Side-chain substitutions in a minibinder against a YorD domain-containing protein

A tryptophan on a β-strand marked the site, flanked by an aspartate and by loops rich in nonpolar residues. The target was the bacteriophage SP-beta YorD domain-containing protein from Terribacillus, and the binder was a three-helix miniprotein of 63 residues. All complexes were modelled, and every binding outcome was predicted from those models rather than measured.

Target sequence: MRKAHLYGPETKQYLFDWITVYPDEDGNYQLPENSTWKQPIREDGLAFILPVFIDGEWQEGGTAPEPALPQPSDEDLLGQALAEEKLRSIELQQSVDELGRQLAEEKLKNLAKDEVLQQQKLSIQQIGQELTLIKYDKLLSEGSK

Starting binder sequence: QYPLDRPTPEAKRVARAVAYAVLRQGGSEQNARLLYSQFFIYLVEDGDIDKALERAIRLARRL

Folding the sequences together gives this model.
């Protein structure tokens, strides 16, 4: 089966509508009036902002006057709330992932700090041993008078 | 998988909701119209309004 994308007969603007077409007895697909098999996709993979079907090709009509968006119904407002909630959920998940990465980084920094502190402790112990030896050496030299 | 012989009224409401969400968050009218159109491309590919919505929202964040 194939999808035939519908455009306006006079305006040639995409109606954001399609119909599913099934093959005939010979396996051929009959294209309905004011339709095309081609999706209104630019070569870069993004949609045309205002798709217009001219000379067998979808073209950008984005310079046409913007039609007013219809006044939202109660059902549209619920749809907006759902879309906004989905956006917030995605944002929250991204924030949780970032915090997890930051937590792991802080744990690694703390382990590195612990290693540095242990080395400093060993160095202080070594200095103390050296000072003890210097003190004994000084006492021995003074006692020979 | 949701069977889509034609876009349902629900699909069109979701497309408008995406466009309005873009505008409410300070996006341009051109970006809102782009996301409206792009949702239907995703809908044809995915055959699923929820999947198409998720992809449309992710695109909106990059614009």
């Amino acid at each position: 089966m194939r999808k035939a994308h519908l455009y306006g007969p006079e305006t040639k603007q995409y109606l954001f509508d399609w119909i599913t077409v099934y093959p005939d007895e010979d396996g051929n697909y009959q294209l309905p009036e004011n339709s095309t098999w081609k999706q209104p996709i630019r070569e870069d993979g993004l949609a045309f902002i205002l798709p217009v079907f001219i000379d067998g090709e979808w073209q950008e009509g984005g310079t046409a006057p913007e039609p007013a968006l219809p006044q939202p119904s109660d059902e549209d407002l619920l749809g907006q709330a759902l879309a906004e909630e989905k956006l917030r959920s995605i944002e929250l998940q991204q924030s949780v992932d970032e915090l997890g990465r930051q937590l792991a980084e802080e744990k690694l920094k703390n382990l590195a700090k612990d290693e540095v502190l242990q080395q400093q402790k060993l160095s202080i112990q070594q200095i103390g041993q050296e000072l003890t030896l210097i003190k004994y050496d000084k006492l021995l030299s003074e006692g020979s008078k | 998988q949701y069977p889509l012989d034609r876009p349902t009224p629900e699909a069109k409401r979701v497309a408008r909701a995406v466009a309005y969400a873009v505008l409410r968050q300070g996006g341009s009218e051109q970006n809102a119209r782009l996301l409206y159109s792009q949702f239907f491309i995703y809908l044809v590919e995915d055959g699923d309004i929820d999947k198409a919505l998720e992809r449309a929202i992710r695109l909106a964040r990059r614009l």

In the starting model, the binder's N-terminal loop ran along the target strand bearing Trp18. Binder helix 2 covered that tryptophan and the target loops around Phe16 and Ala47, while helices 1 and 3 reached the target's helical region. Each variant was made from the best design so far and compared with it.

Variant 1. Changing tyrosine 20 to histidine in helix 1 was predicted to be tolerated, with little change in score. The tyrosine had rested against target Leu69 and Gln80 and hydrogen-bonded to the backbone of Pro70. The shorter histidine found no lasting partner and the binder shifted, suggesting that these contacts were dispensable. The starting design was retained.

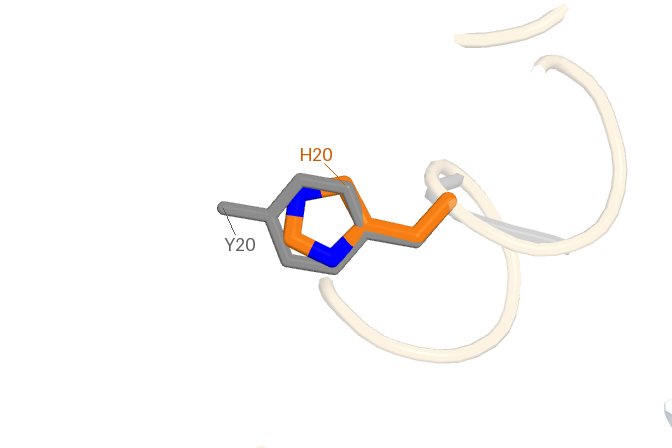
Tyrosine 20 to histidine, with the old binder laid onto the new pose, the old side chain gray and the new one orange; target residues, blue in other close-ups, are too distant to be drawn. Here and below, any dashes link polar atoms that lie close in one sampled model; a bond that most other predictions lack is treated as absent in the text.

Variant 2. Substituting arginine 61 to isoleucine in helix 3 left the score essentially level. A salt bridge to target Glu91 disappeared, and the isoleucine made no persistent contact in its place. Exposed ion pairs often contribute little because water competes for both charges, which may have applied here. The substitution was not kept.

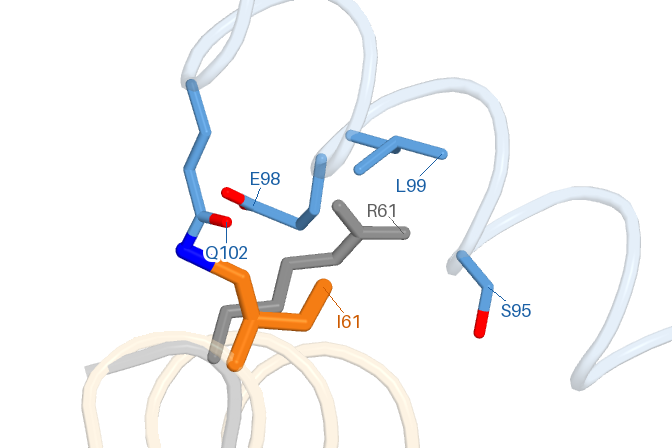
Arginine 61 to isoleucine, with the old binder laid onto the new pose, near target Ser95, Glu98, Leu99 and Gln102.

Variant 3. With tyrosine 20 to arginine in helix 1 and glutamine 38 to asparagine in helix 2, the binder was predicted to bind worse. Arg20 kept the hydrogen bond to target Pro70 and traded contact with Leu69 and Gln80 for a salt bridge to Asp76. Asn38 preserved the glutamine's contacts with target Leu46 and Ala47, including the backbone hydrogen bond, but binder Leu34 and Ile41 left Ala47 for other partners. The shorter amide may have disturbed the seating of helix 2, although neither substitution was isolated. Both were discarded.

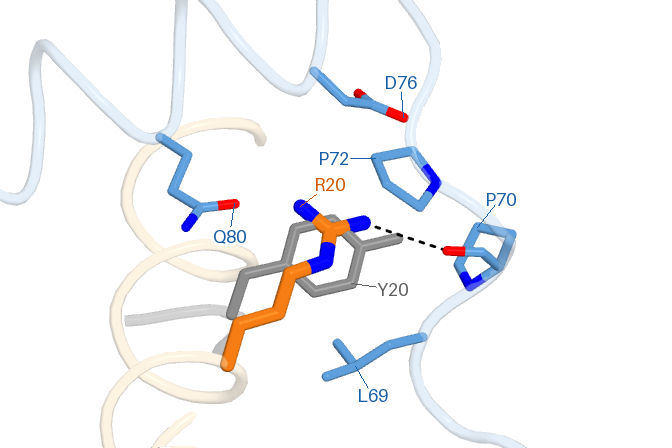
Tyrosine 20 to arginine, with target Leu69, Pro70, Pro72, Asp76 and Gln80.

Variant 4. Changing isoleucine 41 to asparagine in helix 2 was predicted to be severely damaging. The isoleucine had nestled against the target's own Ile41 and Ala47, whereas the variant could not be placed reliably on the target. A polar amide probably paid too much to shed its water on this nonpolar patch. Isoleucine stayed.

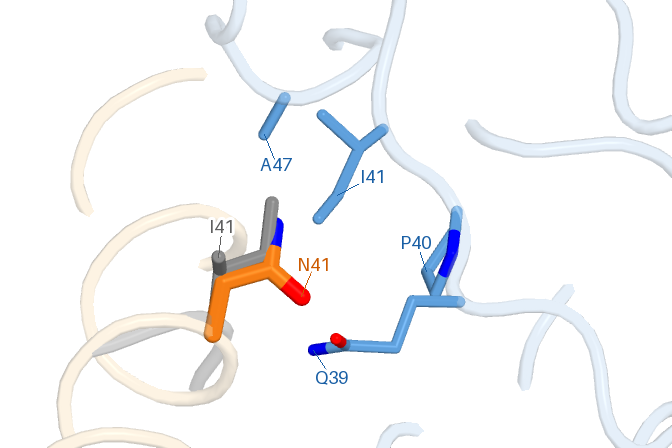
Isoleucine 41 to asparagine, laid onto the earlier pose, with target Gln39, Pro40, Ile41 and Ala47.

Variant 5. Arginine 33 to valine and valine 44 to histidine, both in helix 2, together scored about the same as the best design so far. Val33 touched target Ile49 and Pro67 but lacked the arginine's salt bridge to Glu66 and hydrogen bond to the Pro67 backbone. Where Val44 had reached only target Trp18, histidine also met Lys3, His5 and Gln39, hydrogen-bonding to the last. A gain at one position may have offset a loss at the other. The pair was not adopted.

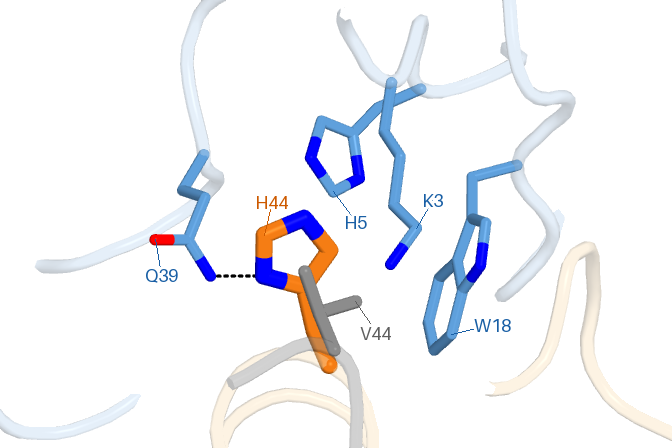
Valine 44 to histidine, with target Lys3, His5, Trp18 and Gln39.

Variant 6. On substitution of valine 44 to phenylalanine, the modelled interface improved greatly. The ring extended the valine's contact with target Trp18 to Lys3, His5 and Gln39, and binder Asp5 gained a hydrogen bond to target Thr20. A large nonpolar ring seemed to fill space that valine left empty. Histidine had reached the same residues, but its polarity or its companion substitution may have masked any benefit. This became the best design so far.

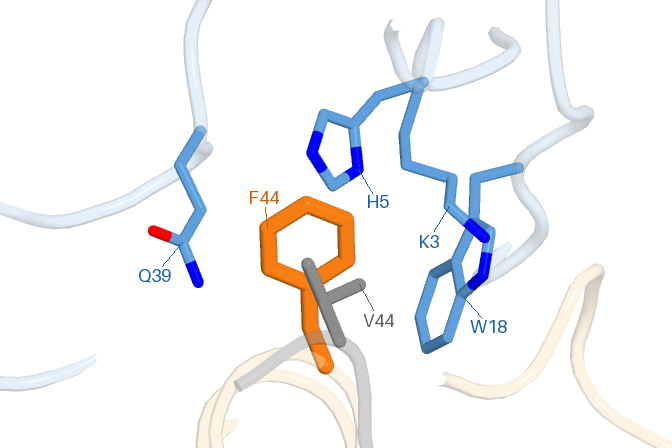
Valine 44 to phenylalanine, with target Lys3, His5, Trp18 and Gln39.

Variant 7. Combining lysine 12 to arginine in helix 1 with isoleucine 41 to valine gave a design predicted to bind better. The lysine had only grazed target Phe16, whereas arginine hydrogen-bonded to its backbone and formed a salt bridge with Asp17. Val41 kept the nonpolar contacts with target Ile41 and Ala47, although binder Leu34 lost touch with Ala47. The guanidinium group, able to engage neighboring acceptors at once, offered a plausible explanation, but the substitutions were not tested separately. Both were carried forward.

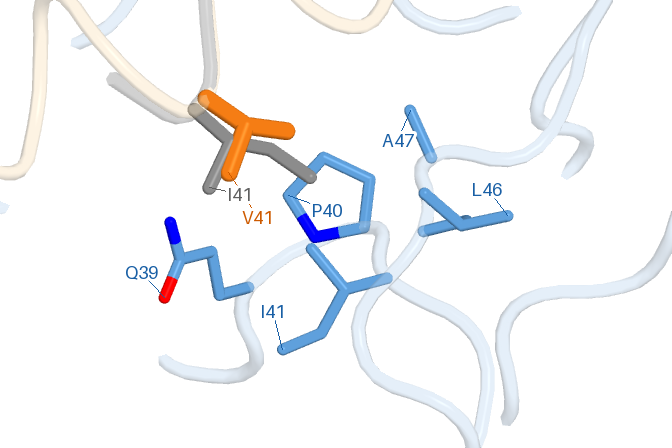
Isoleucine 41 to valine, with target Gln39, Pro40, Ile41, Leu46 and Ala47.

Variant 8. The substitution arginine 12 to methionine was markedly inferior by the score. Methionine merely brushed target Phe16, losing both the backbone hydrogen bond and the salt bridge to Asp17. Binder Asp5 also lost a hydrogen bond to target Thr20. A long side chain was evidently insufficient, which pointed to the value of arginine's charge and hydrogen-bond donors. Arg12 was retained.

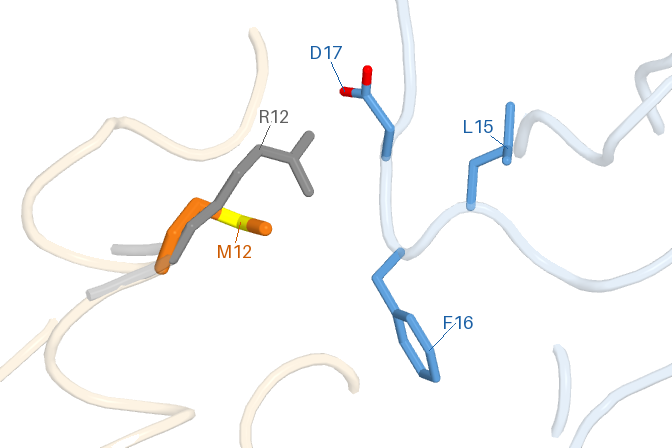
Arginine 12 to methionine, with target Leu15, Phe16 and Asp17.

Variant 9. Alanine 17 to asparagine in helix 1, together with aspartate 50 to glutamine in helix 3, made no appreciable difference to predicted binding. Asn17 added target Asp76 to the alanine's contact with Gly79. Gln50 hydrogen-bonded to target Lys86, where the aspartate had lacked a regular partner. These polar additions on the target's helical region apparently counted for little, and neither was kept.

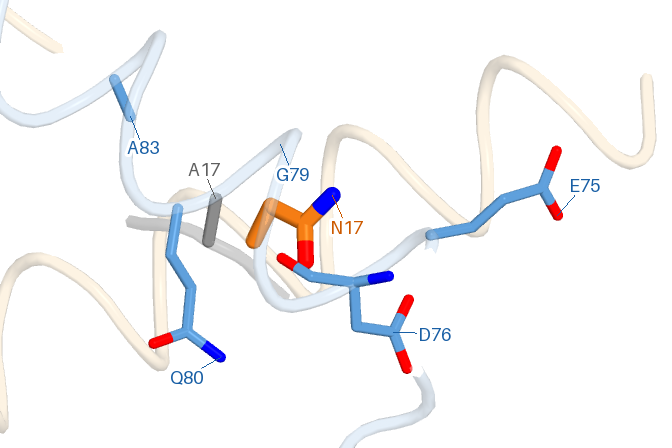
Alanine 17 to asparagine, with target Glu75, Asp76, Gly79, Gln80 and Ala83.

Variant 10. A variant carrying glutamine 30 to isoleucine and leucine 34 to phenylalanine, both in helix 2, scored above the best design so far. Both original residues had leaned on target Ile49. In the new, shifted pose, Ile30 only skimmed it, while Phe34 lay against target Leu46 and Ala47. Better coverage of that nonpolar loop by the ring was a reasonable inference, though the contributions could not be separated. Both substitutions were carried forward.

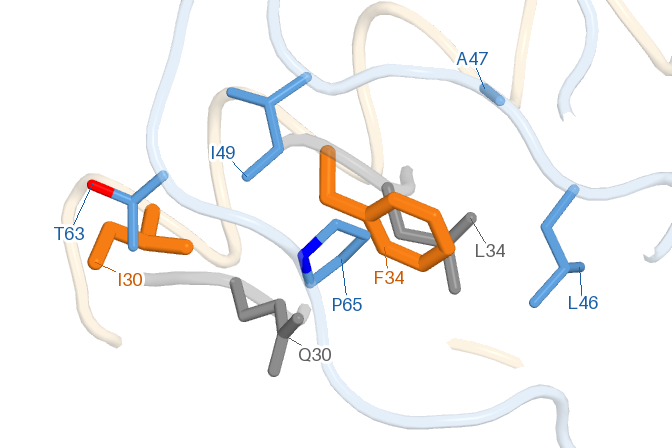
Leucine 34 to phenylalanine and glutamine 30 to isoleucine, with target Leu46, Ala47, Ile49, Thr63 and Pro65.

Variant 11. With arginine 6 to valine in the N-terminal loop and leucine 59 to aspartate in helix 3, the modelled interface deteriorated sharply. Arg6 had lain along target Asp17 and Ile19 and formed a salt bridge with Asp17; valine touched only Trp18. The binder moved, and its Leu4 and Asp5 lost backbone hydrogen bonds involving target Lys3, Trp18 and Thr20. Position 59 had no sustained target contact in either form. Removing the arginine may have loosened the loop, but a charge at 59 could also have unsettled the binder's fold. Neither was kept.

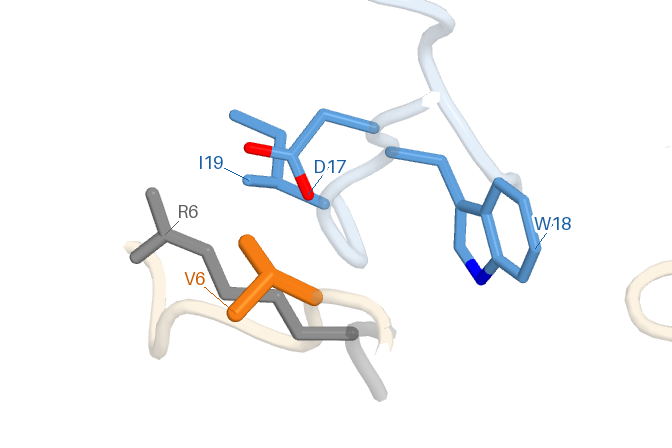
Arginine 6 to valine, with the old binder laid onto the new pose, beside target Asp17, Trp18 and Ile19.

Variant 12. After substitution of glutamine 38 to valine, the binder was predicted to bind far worse. Glutamine had fitted against target Leu46 and Ala47 and hydrogen-bonded to the Ala47 backbone. The variant yielded no dependable binding position. Valine cannot supply that bond and is shorter and less favorable in a helix, any of which may have mattered. Gln38 remained.

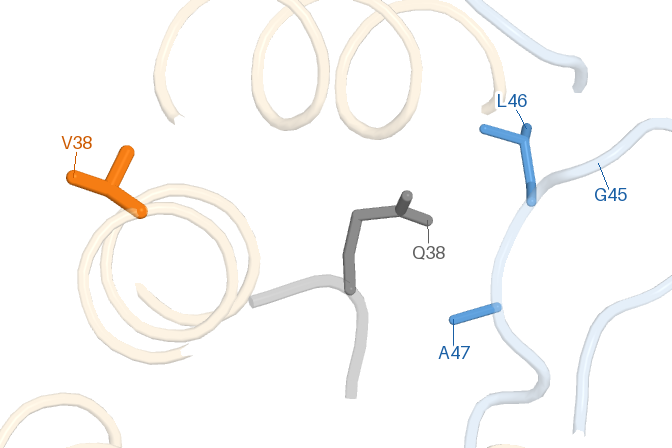
Glutamine 38 to valine, laid onto the earlier pose, with target Gly45, Leu46 and Ala47.

Variant 13. Arginine 24 to tyrosine in helix 1, paired with glutamine 38 to phenylalanine, scored far below the best design so far. Arg24 had no stable target partner by this stage, whereas Gln38 was bonded to the backbone of target Ala47. The modelled placement became too uncertain to assign new contacts. As with valine, loss of the amide was a likely cause, although crowding by the ring or an effect of Tyr24 could not be excluded. Both were rejected.

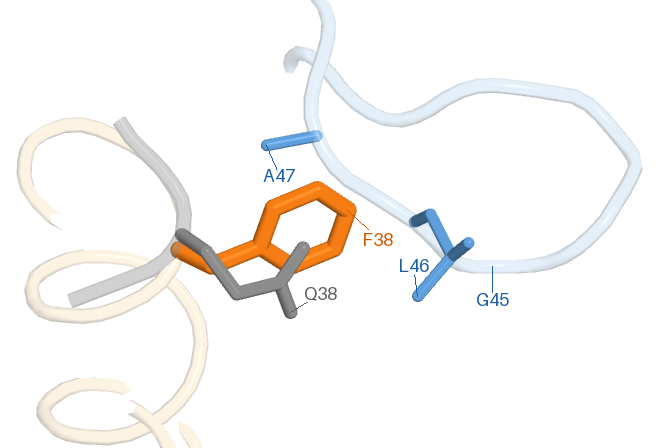
Glutamine 38 to phenylalanine, laid onto the earlier pose, with target Gly45, Leu46 and Ala47.

Variant 14. Changing phenylalanine 34 to tyrosine and, in helix 3, arginine 55 to glutamine was predicted to be damaging. Tyr34 contacted target Ala47 and Ile49 instead of Leu46 and Ala47, and binder Gln38 also parted from Leu46. Neither residue at position 55 engaged the target consistently. The added hydroxyl may have displaced the ring from Leu46, though an indirect effect of Gln55 remained possible. The pair was set aside.

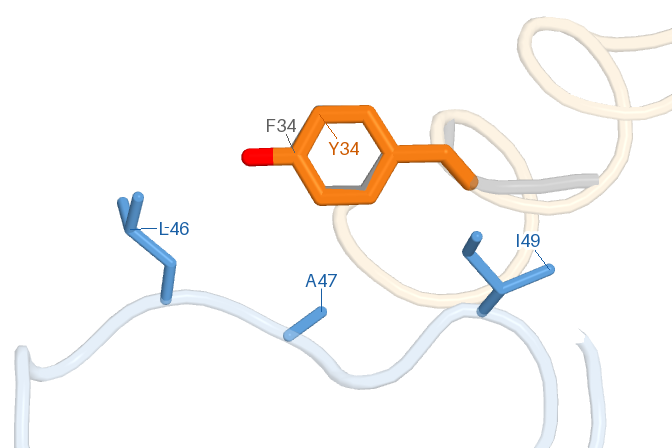
Phenylalanine 34 to tyrosine, with the old binder laid onto the new pose, near target Leu46, Ala47 and Ile49.

Variant 15. Two substitutions in helix 1, alanine 17 to serine and arginine 24 to asparagine, were predicted to be neutral. Neither original residue maintained a target contact in the best design so far. Ser17 touched target Gly79 and hydrogen-bonded to its backbone, while Asn24 touched and hydrogen-bonded to Gln80. These bonds perhaps only replaced bonds to water, and the substitutions were not adopted.

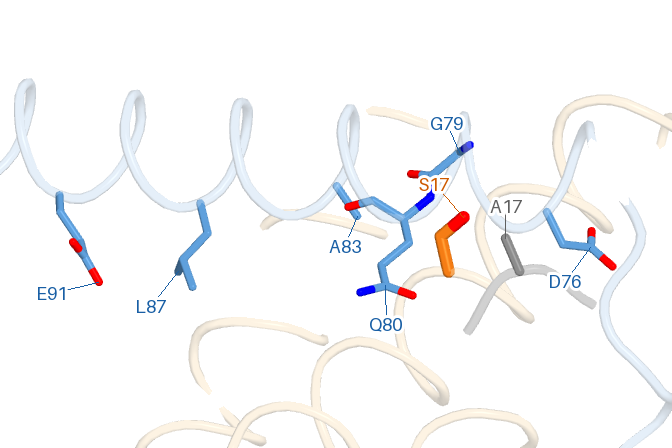
Alanine 17 to serine, with target Asp76, Gly79, Gln80, Ala83, Leu87 and Glu91.

Variant 16. The combination of leucine 43 to aspartate in helix 2 and arginine 61 to tyrosine was strongly inferior by the score. Leu43 had rested on target Trp18, while Arg61 no longer held a target partner. No credible placement emerged for the variant. A carboxylate against the indole ring was the likelier problem, since position 61 had earlier tolerated isoleucine, but it was not tested alone. Neither substitution was kept.

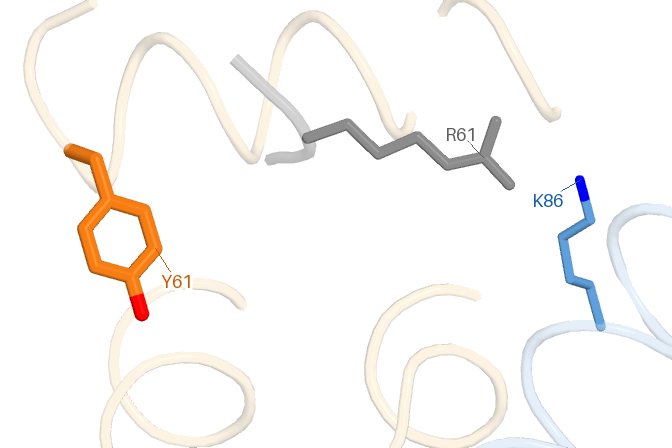
Arginine 61 to tyrosine, laid onto the earlier pose, with target Lys86.

The best design overall was variant 10, which carried Arg12, Ile30, Phe34, Val41 and Phe44. It was predicted to bind far better than the starting design, and its interface was modelled with confidence.

Final binder sequence: QYPLDRPTPEARRVARAVAYAVLRQGGSEINARFLYSQFFVYLFEDGDIDKALERAIRLARRL

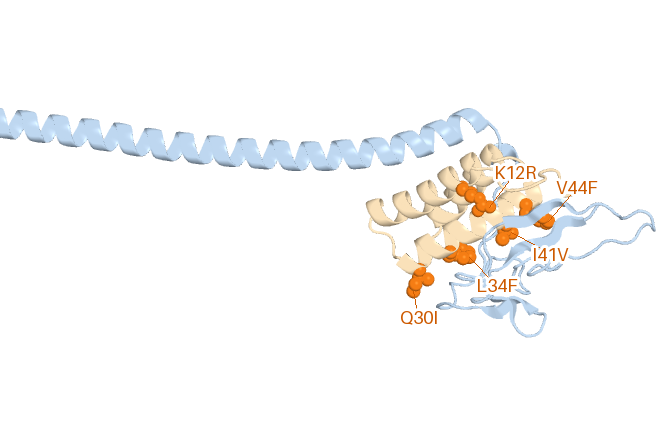
The final complex, with the target pale blue, the binder pale orange and side chains that differ from the start as orange spheres.

The predictions favored a binder whose helix 2 covered the target's nonpolar surface. They preferred phenylalanine at binder position 44, among target Lys3, His5, Trp18 and Gln39, with Leu43 also on Trp18 and Tyr36 and Phe40 on target Phe16. Position 41 suited valine or isoleucine, and phenylalanine at 34 appeared to suit target Leu46 and Ala47.

The favored polar contacts lay beside this core. Binder Gln38 and Ser37 bonded to the backbone of the target loop from Ala47 to Ile49, arginines at binder positions 6 and 12 paired with target Asp17, and the N-terminal loop bonded to target Lys3, Trp18 and Thr20.

The predictions argued against asparagine at binder position 41, methionine at 12 and valine at 38. With less certainty, because substitutions came in pairs, they also disfavored other replacements for Gln38, valine at 6, tyrosine at 34 and aspartate at 43. Adding or removing polar contacts with the target's helical region made little predicted difference.